# Reading a Minibinder Interface on a Streptomyces Carrier Domain

The surface in question is a mostly helical patch on a carrier domain-containing protein from Streptomyces, where small and nonpolar side chains sit among polar and charged ones. A 67-residue minibinder covers it with two helices. All structures and binding outcomes here are computed predictions, not measurements.

Target sequence: MTPPQSLDDDAGDIMATQLAQAWHMTFGTPPDESSNFYEAGGQSIDAARMASAAAQSLPQVEDLDAHLMTSLLNEERWADVVRSGREFIAQSPRDPDLGTAG

Starting binder: SRERRARRVAEVLERVSRRVIRRARALGDPDYLEEIFLLYYYFFFSNGFSAEEALEEYRRFVRKIAA

Backbone model:
């Protein structure tokens, strides 16, 4: 029996999947670890659109769209974009009310 | 609040737009204002703000860089 995944791991997986799908839709090919946004032909409007699309799946993560847009434009490699997004999600404050599950 | 969200969006867009300008200048490309306008328009809209709010913030940014 595998241990349960954290909610942050699930959110990070959703973010990565959705952002990769947006990348594929925008550039016509899936990203790989070393893909660079500008080398693929990206412009700042593409980054805004892709980030917004991916963040729609995680409305509870405040400012995720802004973070992903900035990361797409600043990070050299796709792997770094994904890592930065996962770190942002893990650090984001949430109001889960779930602390009362006990 | 809505006002706090608008301010955060505007701060991000200013930071991103200054980077767009820096890159355009490094490449010798003078045609960055249209890209920045579209960026302001789209990103404010995707965050639930009006076209009028986006235009106001774009004009504010343009005035800042013209000074």
């Amino acid at each position: 029996m595998t241990p349960p995944q954290s909610l942050d791991d699930d959110a990070g997986d959703i973010m990565a999947t959705q952002l990769a799908q947006a990348w594929h839709m925008t550039f016509g090919t899936p990203p790989d670890e070393s893909s660079n946004f500008y080398e693929a032909g990206g412009q700042s409007i593409d980054a805004a659109r892709m980030a917004s699309a991916a963040a729609q799946s995680l409305p509870q993560v405040e400012d995720l769209d802004a973070h992903l847009m900035t990361s797409l434009l600043n990070e050299e490699r796709w792997a770094d974009v994904v890592r930065s997004g996962r770190e942002f999600i893990a650090q984001s404050p949430r109001d889960p009310d779930l602390g009362t599950a006990g | 609040s809505r006002e706090r969200r608008a301010r955060r969006v505007a701060e991000v867009l200013e930071r991103v737009s200054r980077r767009v300008i820096r890159r355009a200048r490094a490449l010798g490309d003078p045609d960055y204002l249209e890209e920045i306008f579209l960026l302001y328009y789209y990103f404010f809209f995707s965050n639930g703000f009006s076209a009028e709010e986006a235009l106001e913030e774009y004009r504010r940014f343009v005035r800042k860089i013209a000074a």

The binder's first helix runs past target A66, L73, N74 and Y38, while its second meets target S44, I45, A48, R49, S52, D65, A66 and M69. Each candidate makes substitutions in the current lead, initially the starting binder. Substituted residues always belong to the binder.

## 1. L13→V, V20→T, L39→F

In the first helix, L13 grazes target M69 and V20 grazes target S44. In the second, L39 rests against S44. Predicted affinity after these substitutions stands far below that of the current lead. No reliable complex emerges. The rigid phenylalanine ring may crowd S44, though the other changes could also matter.

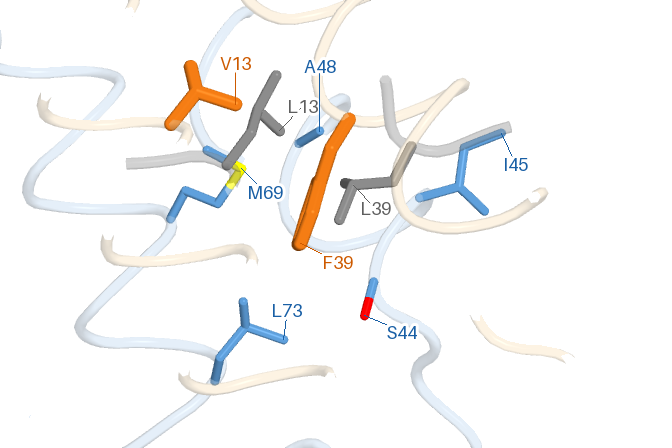
L39→F and L13→V near target S44, I45 and M69, with old side chains gray, new ones orange and target residues blue. Each close-up shows one of several predicted models, with close polar atoms joined by dashes; the discussion ignores those that don't recur across predictions.

## 2. V12→W, R23→F, F43→M

V12 sits against target A66, R23 against Y38, and F43 among A48, D65, A66 and M69. Relative to the current lead, predicted affinity drops sharply. The binder's placement becomes uncertain. Tryptophan may overfill valine's space, and methionine gives up a broad aromatic face.

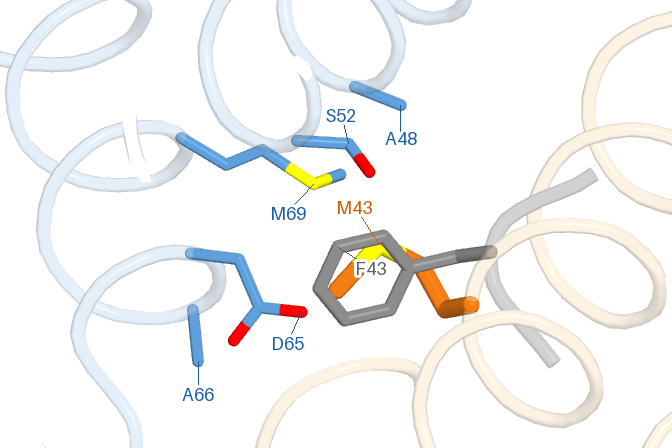
F43→M beside target A48, D65, A66 and M69.

## 3. R19→L, F43→W, N47→K

R19 hydrogen-bonds to target N74, N47 hydrogen-bonds to D65, and F43 lies among A48, D65, A66 and M69. This form is predicted to perform better than the current lead, and replaces it.

W43 meets the same neighbors with a larger ring, K47 forms a salt bridge with D65, and L19 only brushes T70 and N74. Elsewhere, binder R8 loses its salt bridges to E62 and D63, and binder S46 its hydrogen bond to S52. Fuller packing and the new charge pair plausibly outweigh those losses, but no single substitution can take the credit.

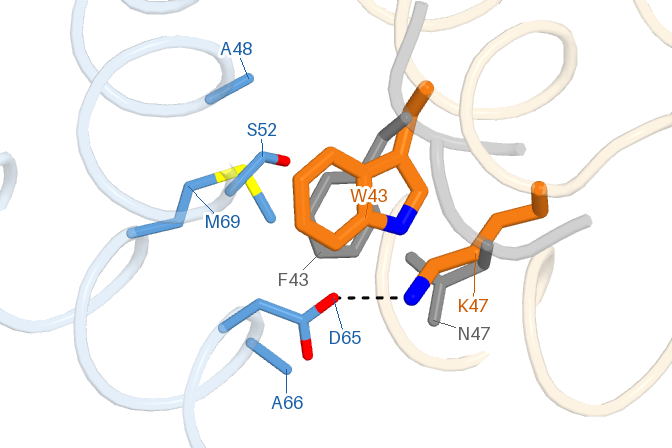
F43→W and N47→K with target A48, D65, A66 and M69.

## 4. V12→L, V16→Y, L39→Y

These positions lie against target A66, M69 and S44, respectively. Modeled affinity stands well below that of the current lead. The model finds no convincing arrangement. Every replacement is larger, so together they may hold the helices away from the target.

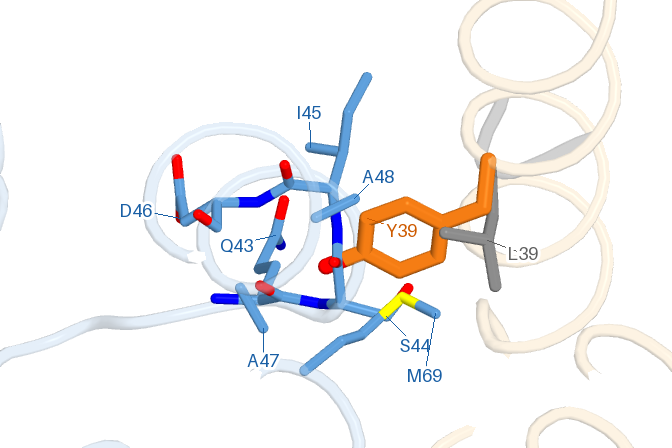
L39→Y, overlaid on the lead's pose, near target S44, I45 and A48.

## 5. L19→F, E35→R, Y42→N

L19 brushes target T70 and N74, E35 hydrogen-bonds to the side chain and backbone of S44, and Y42 covers I45, A48 and R49. Expected affinity decreases steeply from the current lead, with no dependable pose. Arginine cannot accept hydrogen bonds as glutamate does, and asparagine is probably too small to replace the ring.

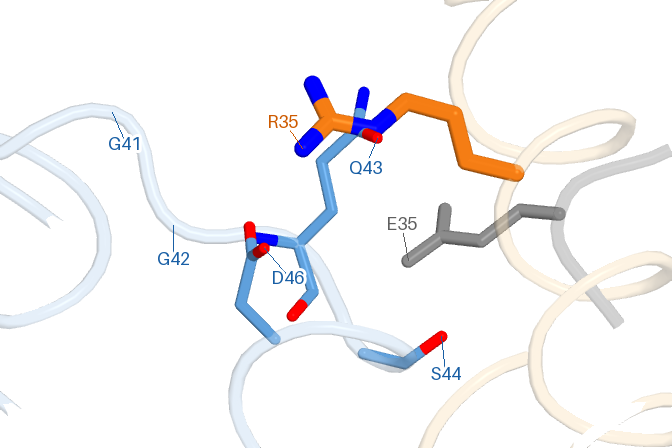
E35→R, overlaid on the lead's pose, near target Q43, S44 and D46.

## 6. L19→K, E35→L, L39→S

L19 lightly contacts target T70 and N74, while E35 and L39 both hold S44. This form is predicted to perform far worse than the current lead. Its docking is unresolved. Swapping polar and nonpolar character at 35 and 39 likely removes both hydrogen bonding and packing around S44.

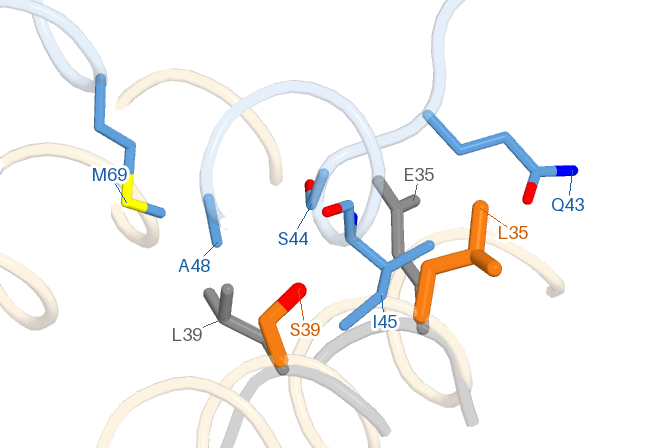
E35→L and L39→S around target Q43, S44 and I45.

## 7. R23→Y, E35→Q, W43→P

R23 leans on target Y38, E35 bonds to S44, and W43 spans A48, D65, A66 and M69. Computed affinity falls far short of the current lead's, and no trustworthy complex forms. Proline removes the large ring and may distort the second helix, which makes the milder glutamine change hard to judge.

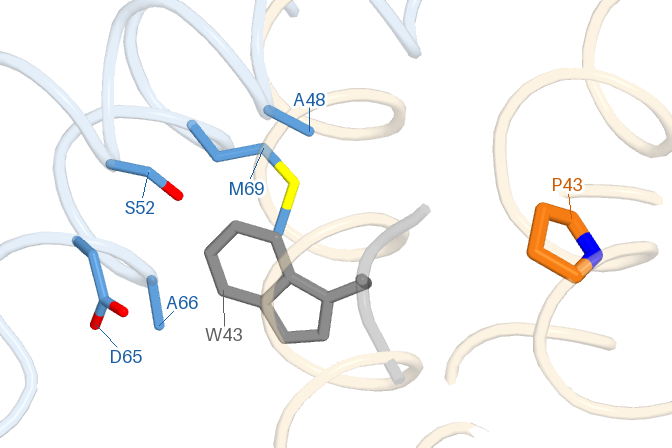
W43→P, overlaid on the lead's pose, facing target A48, D65, A66 and M69.

## 8. V12→A, R23→Q, E35→P

V12 contacts target A66, R23 contacts Y38, and E35 hydrogen-bonds to S44. Against the current lead, predicted affinity decreases greatly. Q23 still lies against Y38, but A12 hardly reaches A66, and P35 merely skims S44. The lost hydrogen bonds are a likely cause, perhaps compounded by looser packing at 12.

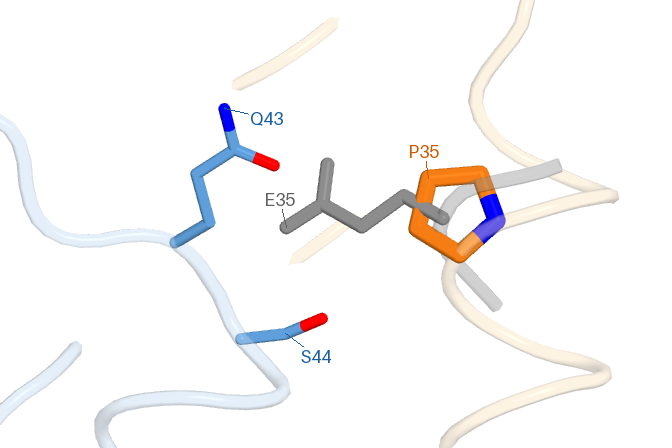
E35→P next to target Q43 and S44.

## 9. V12→I, E35→F, L38→K

V12 rests on target A66, E35 bonds to S44, and L38 grazes I45. In the model, this form performs much worse than the current lead and has no well-defined position. Phenylalanine cannot supply glutamate's hydrogen bonds, and lysine's charge may sit poorly beside nonpolar I45.

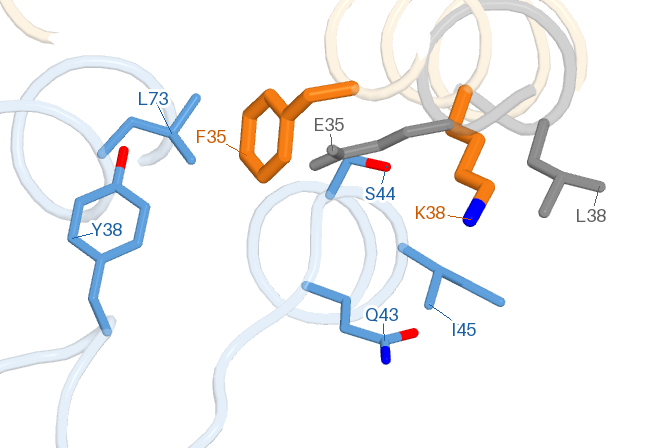
E35→F and L38→K near target Q43, S44 and I45.

## 10. E11→R, A24→G, S46→Q

E11 and A24 make no lasting contact with the target, and S46 just reaches S52. Predicted affinity stands about level with that of the current lead, which stays in place. R11 and G24 remain uninvolved, and Q46 touches S52 just as lightly. These positions probably tolerate the changes because they contribute little to the interface.

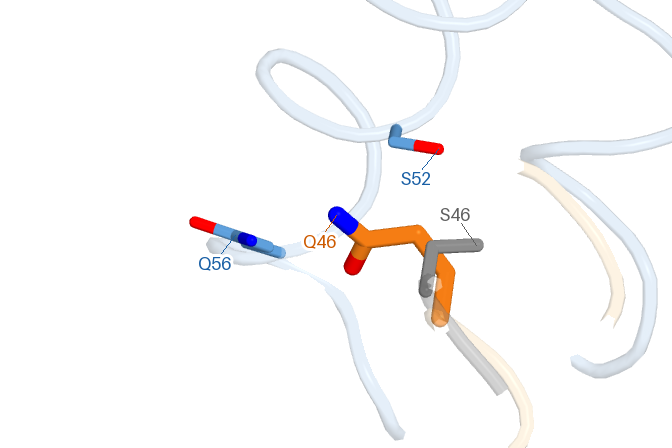
S46→Q near target S52 and Q56.

## 11. V20→A, L39→M, K47→S

V20 skims target S44, L39 presses against it, and K47 pairs with D65. With the current lead as reference, modeled affinity plunges. The complex cannot be placed with confidence. Serine gives up the salt bridge, and flexible methionine may fit less snugly than branched leucine.

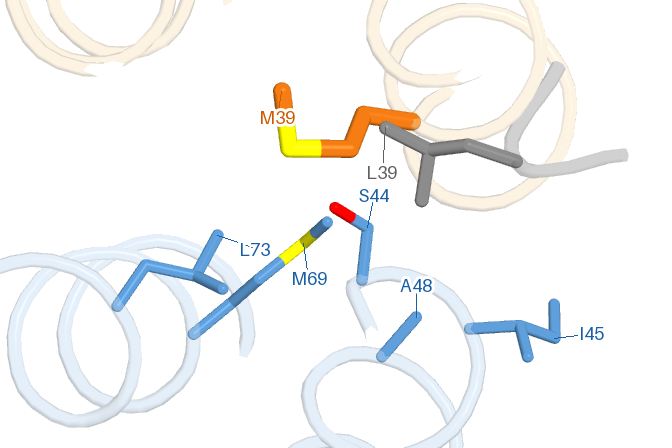
L39→M beside target S44, I45, A48 and M69.

## 12. V12→L, L19→F, K47→L

V12 meets target A66, L19 brushes T70 and N74, and K47 bridges to D65. This form is expected to perform far worse than the current lead. No clear binding mode appears. Leucine offers D65 no countercharge, and added bulk along the first helix may also interfere.

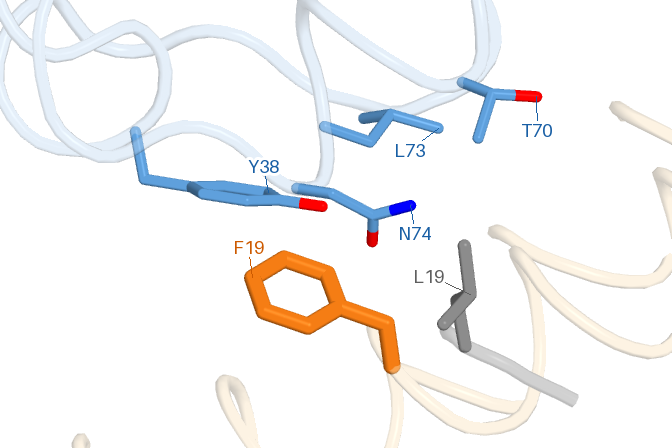
L19→F near target T70, L73 and N74.

## 13. V20→R, E35→P, S46→V

V20 and S46 lightly touch target S44 and S52, respectively, while E35 hydrogen-bonds to S44. Predicted affinity ends up far beneath the current lead's, without a credible pose. Proline again removes the carboxylate, and a long arginine at 20 could crowd the same site.

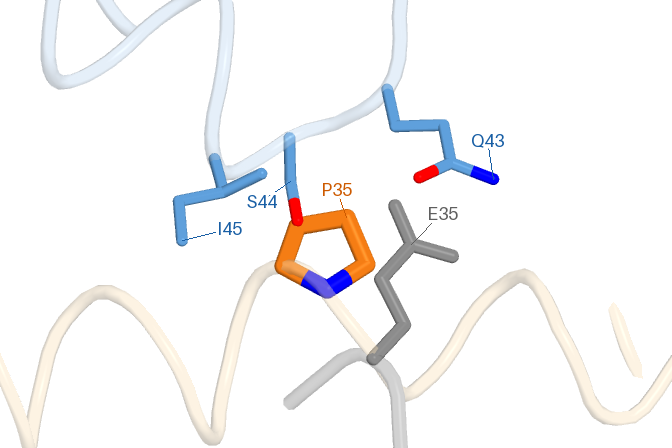
E35→P, overlaid on the lead's pose, by target Q43, S44 and I45.

## 14. L38→M, Y42→M, W43→Q

L38 grazes target I45, Y42 covers I45, A48 and R49, and W43 spans A48, D65, A66 and M69. Computed affinity decreases heavily relative to the current lead.

M38 settles against I45, and binder R8 regains its salt bridge to D63. However, M42 no longer reaches R49, and Q43 lets go of D65 and A66. The gains apparently cannot offset replacing both rings with narrower chains.

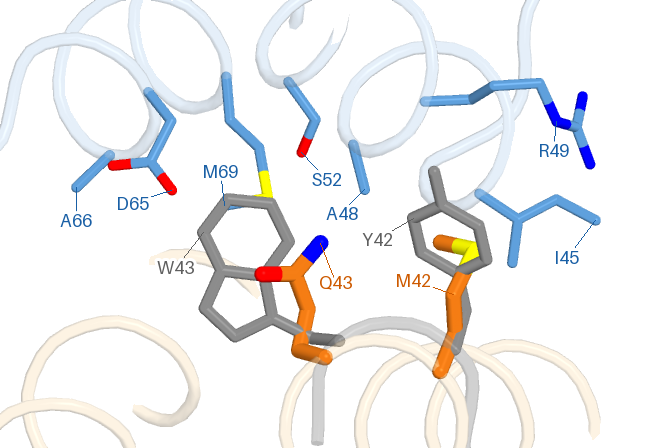
W43→Q and Y42→M across target I45, A48, R49, D65 and M69.

## 15. E35→R, L39→F, Y42→H

E35 and L39 engage target S44, and Y42 lies over I45, A48 and R49. This form is predicted to fare much worse than the current lead. Its orientation is left in doubt. The S44 site loses its carboxylate partner, while histidine probably offers too little nonpolar surface at 42.

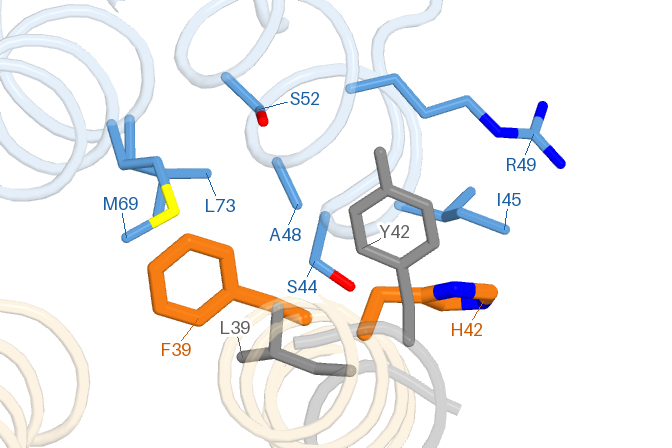
L39→F and Y42→H near target S44, I45, A48 and R49.

## 16. V16→R, R23→L, L39→M

V16 contacts target M69, R23 contacts Y38, and L39 contacts S44. Expected affinity stands far below that of the current lead, and the model settles on no firm arrangement. A long, charged arginine seems ill suited to the nonpolar spot beside M69, though the other substitutions may share the blame.

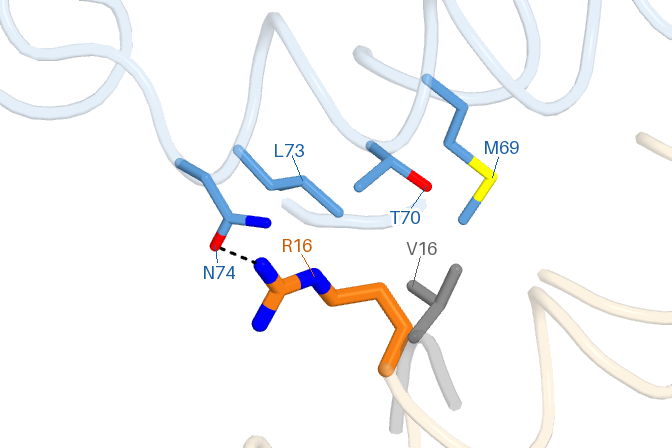
V16→R near target M69, T70 and L73.

## 17. V16→A, Y42→W, S46→Q

V16 sits against target M69, Y42 covers I45, A48 and R49, and S46 just reaches S52. Predicted affinity increases over the current lead, so this candidate takes its place.

A16 keeps the M69 contact, W42 extends its coverage to S52, and Q46 remains marginal. Q46 also appeared in the neutral candidate 10, which points toward the other substitutions without separating them. The broader ring may cover the surface better, while alanine may let the first helix sit closer.

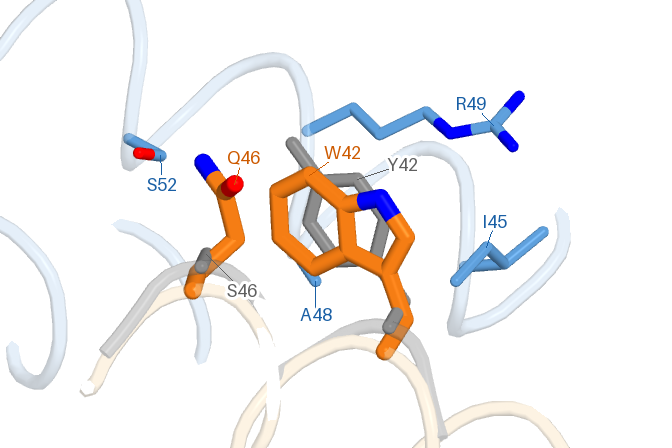
Y42→W and S46→Q with target I45, A48, R49 and S52.

## 18. L19→R, W42→F, W43→F

L19 now nestles against target L73 and N74. W42 covers I45, A48, R49 and S52, and W43 spans A48, D65, A66 and M69. This form is predicted to perform far worse than the current lead.

Both phenylalanines keep the same neighbors, R19 hydrogen-bonds to N74, and binder R8 recovers its salt bridges to E62 and D63. Yet position 19 loses L73, and A16 loses M69. The contacts alone do not explain so large a drop, though smaller rings may bury less surface.

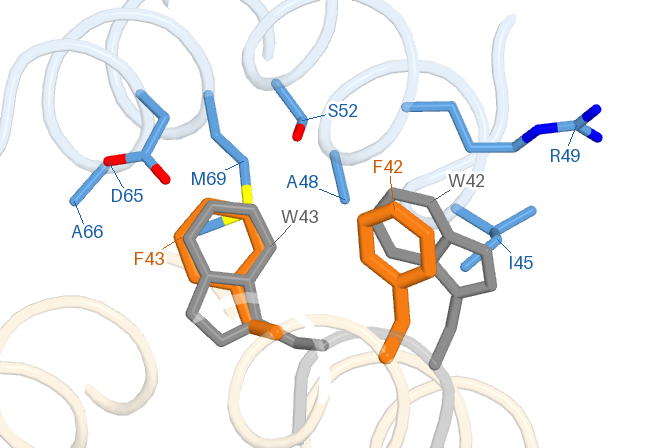
W43→F and W42→F over target I45, A48, R49, D65 and M69.

## What this target wants

Candidate 17 is the best design overall, with a confidently modeled interface and predicted binding far better than the start's. It carries V16→A, R19→L, Y42→W, F43→W, S46→Q and N47→K.

Final binder: SRERRARRVAEVLERASRLVIRRARALGDPDYLEEIFLLYYWWFFQKGFSAEEALEEYRRFVRKIAA

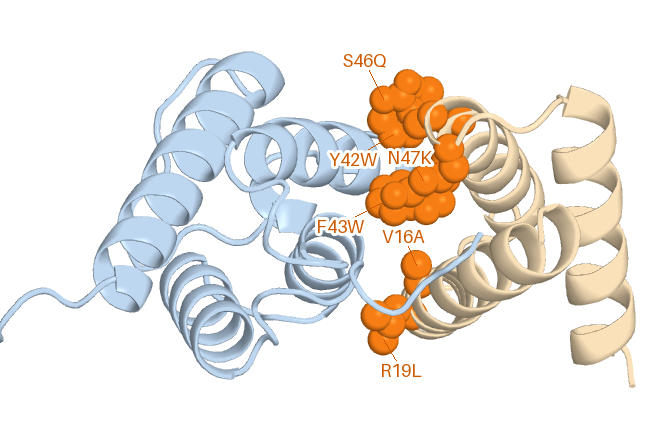
The whole final complex, with the target pale blue, the binder pale orange and side chains that differ from the start as orange spheres.

Because substitutions always came in groups, each preference is an inference. On the binder's second helix, the predictions favor tryptophans at 42 and 43, covering the target from I45 to S52 and across to D65, A66 and M69. They favor polar partners on either side: glutamate at 35 to hydrogen-bond with S44, and lysine at 47 to pair with D65. L38 and L39 supply packing against I45 and S44.

On the first helix, the predictions favor compact nonpolar residues: V12 against target A66, A16 against M69, and L19 against L73 and N74. Binder R22 adds a hydrogen bond to N74, and R23 lies against Y38.

The things to avoid are bulk at 12 and 16, smaller side chains at 42 and 43, loss of the lysine at 47, and prolines in the second helix. Every candidate that replaces E35 or L39 is predicted to bind far worse. Salt bridges from binder R8 appear dispensable, and regaining them does not make up for a poorer fit at the center.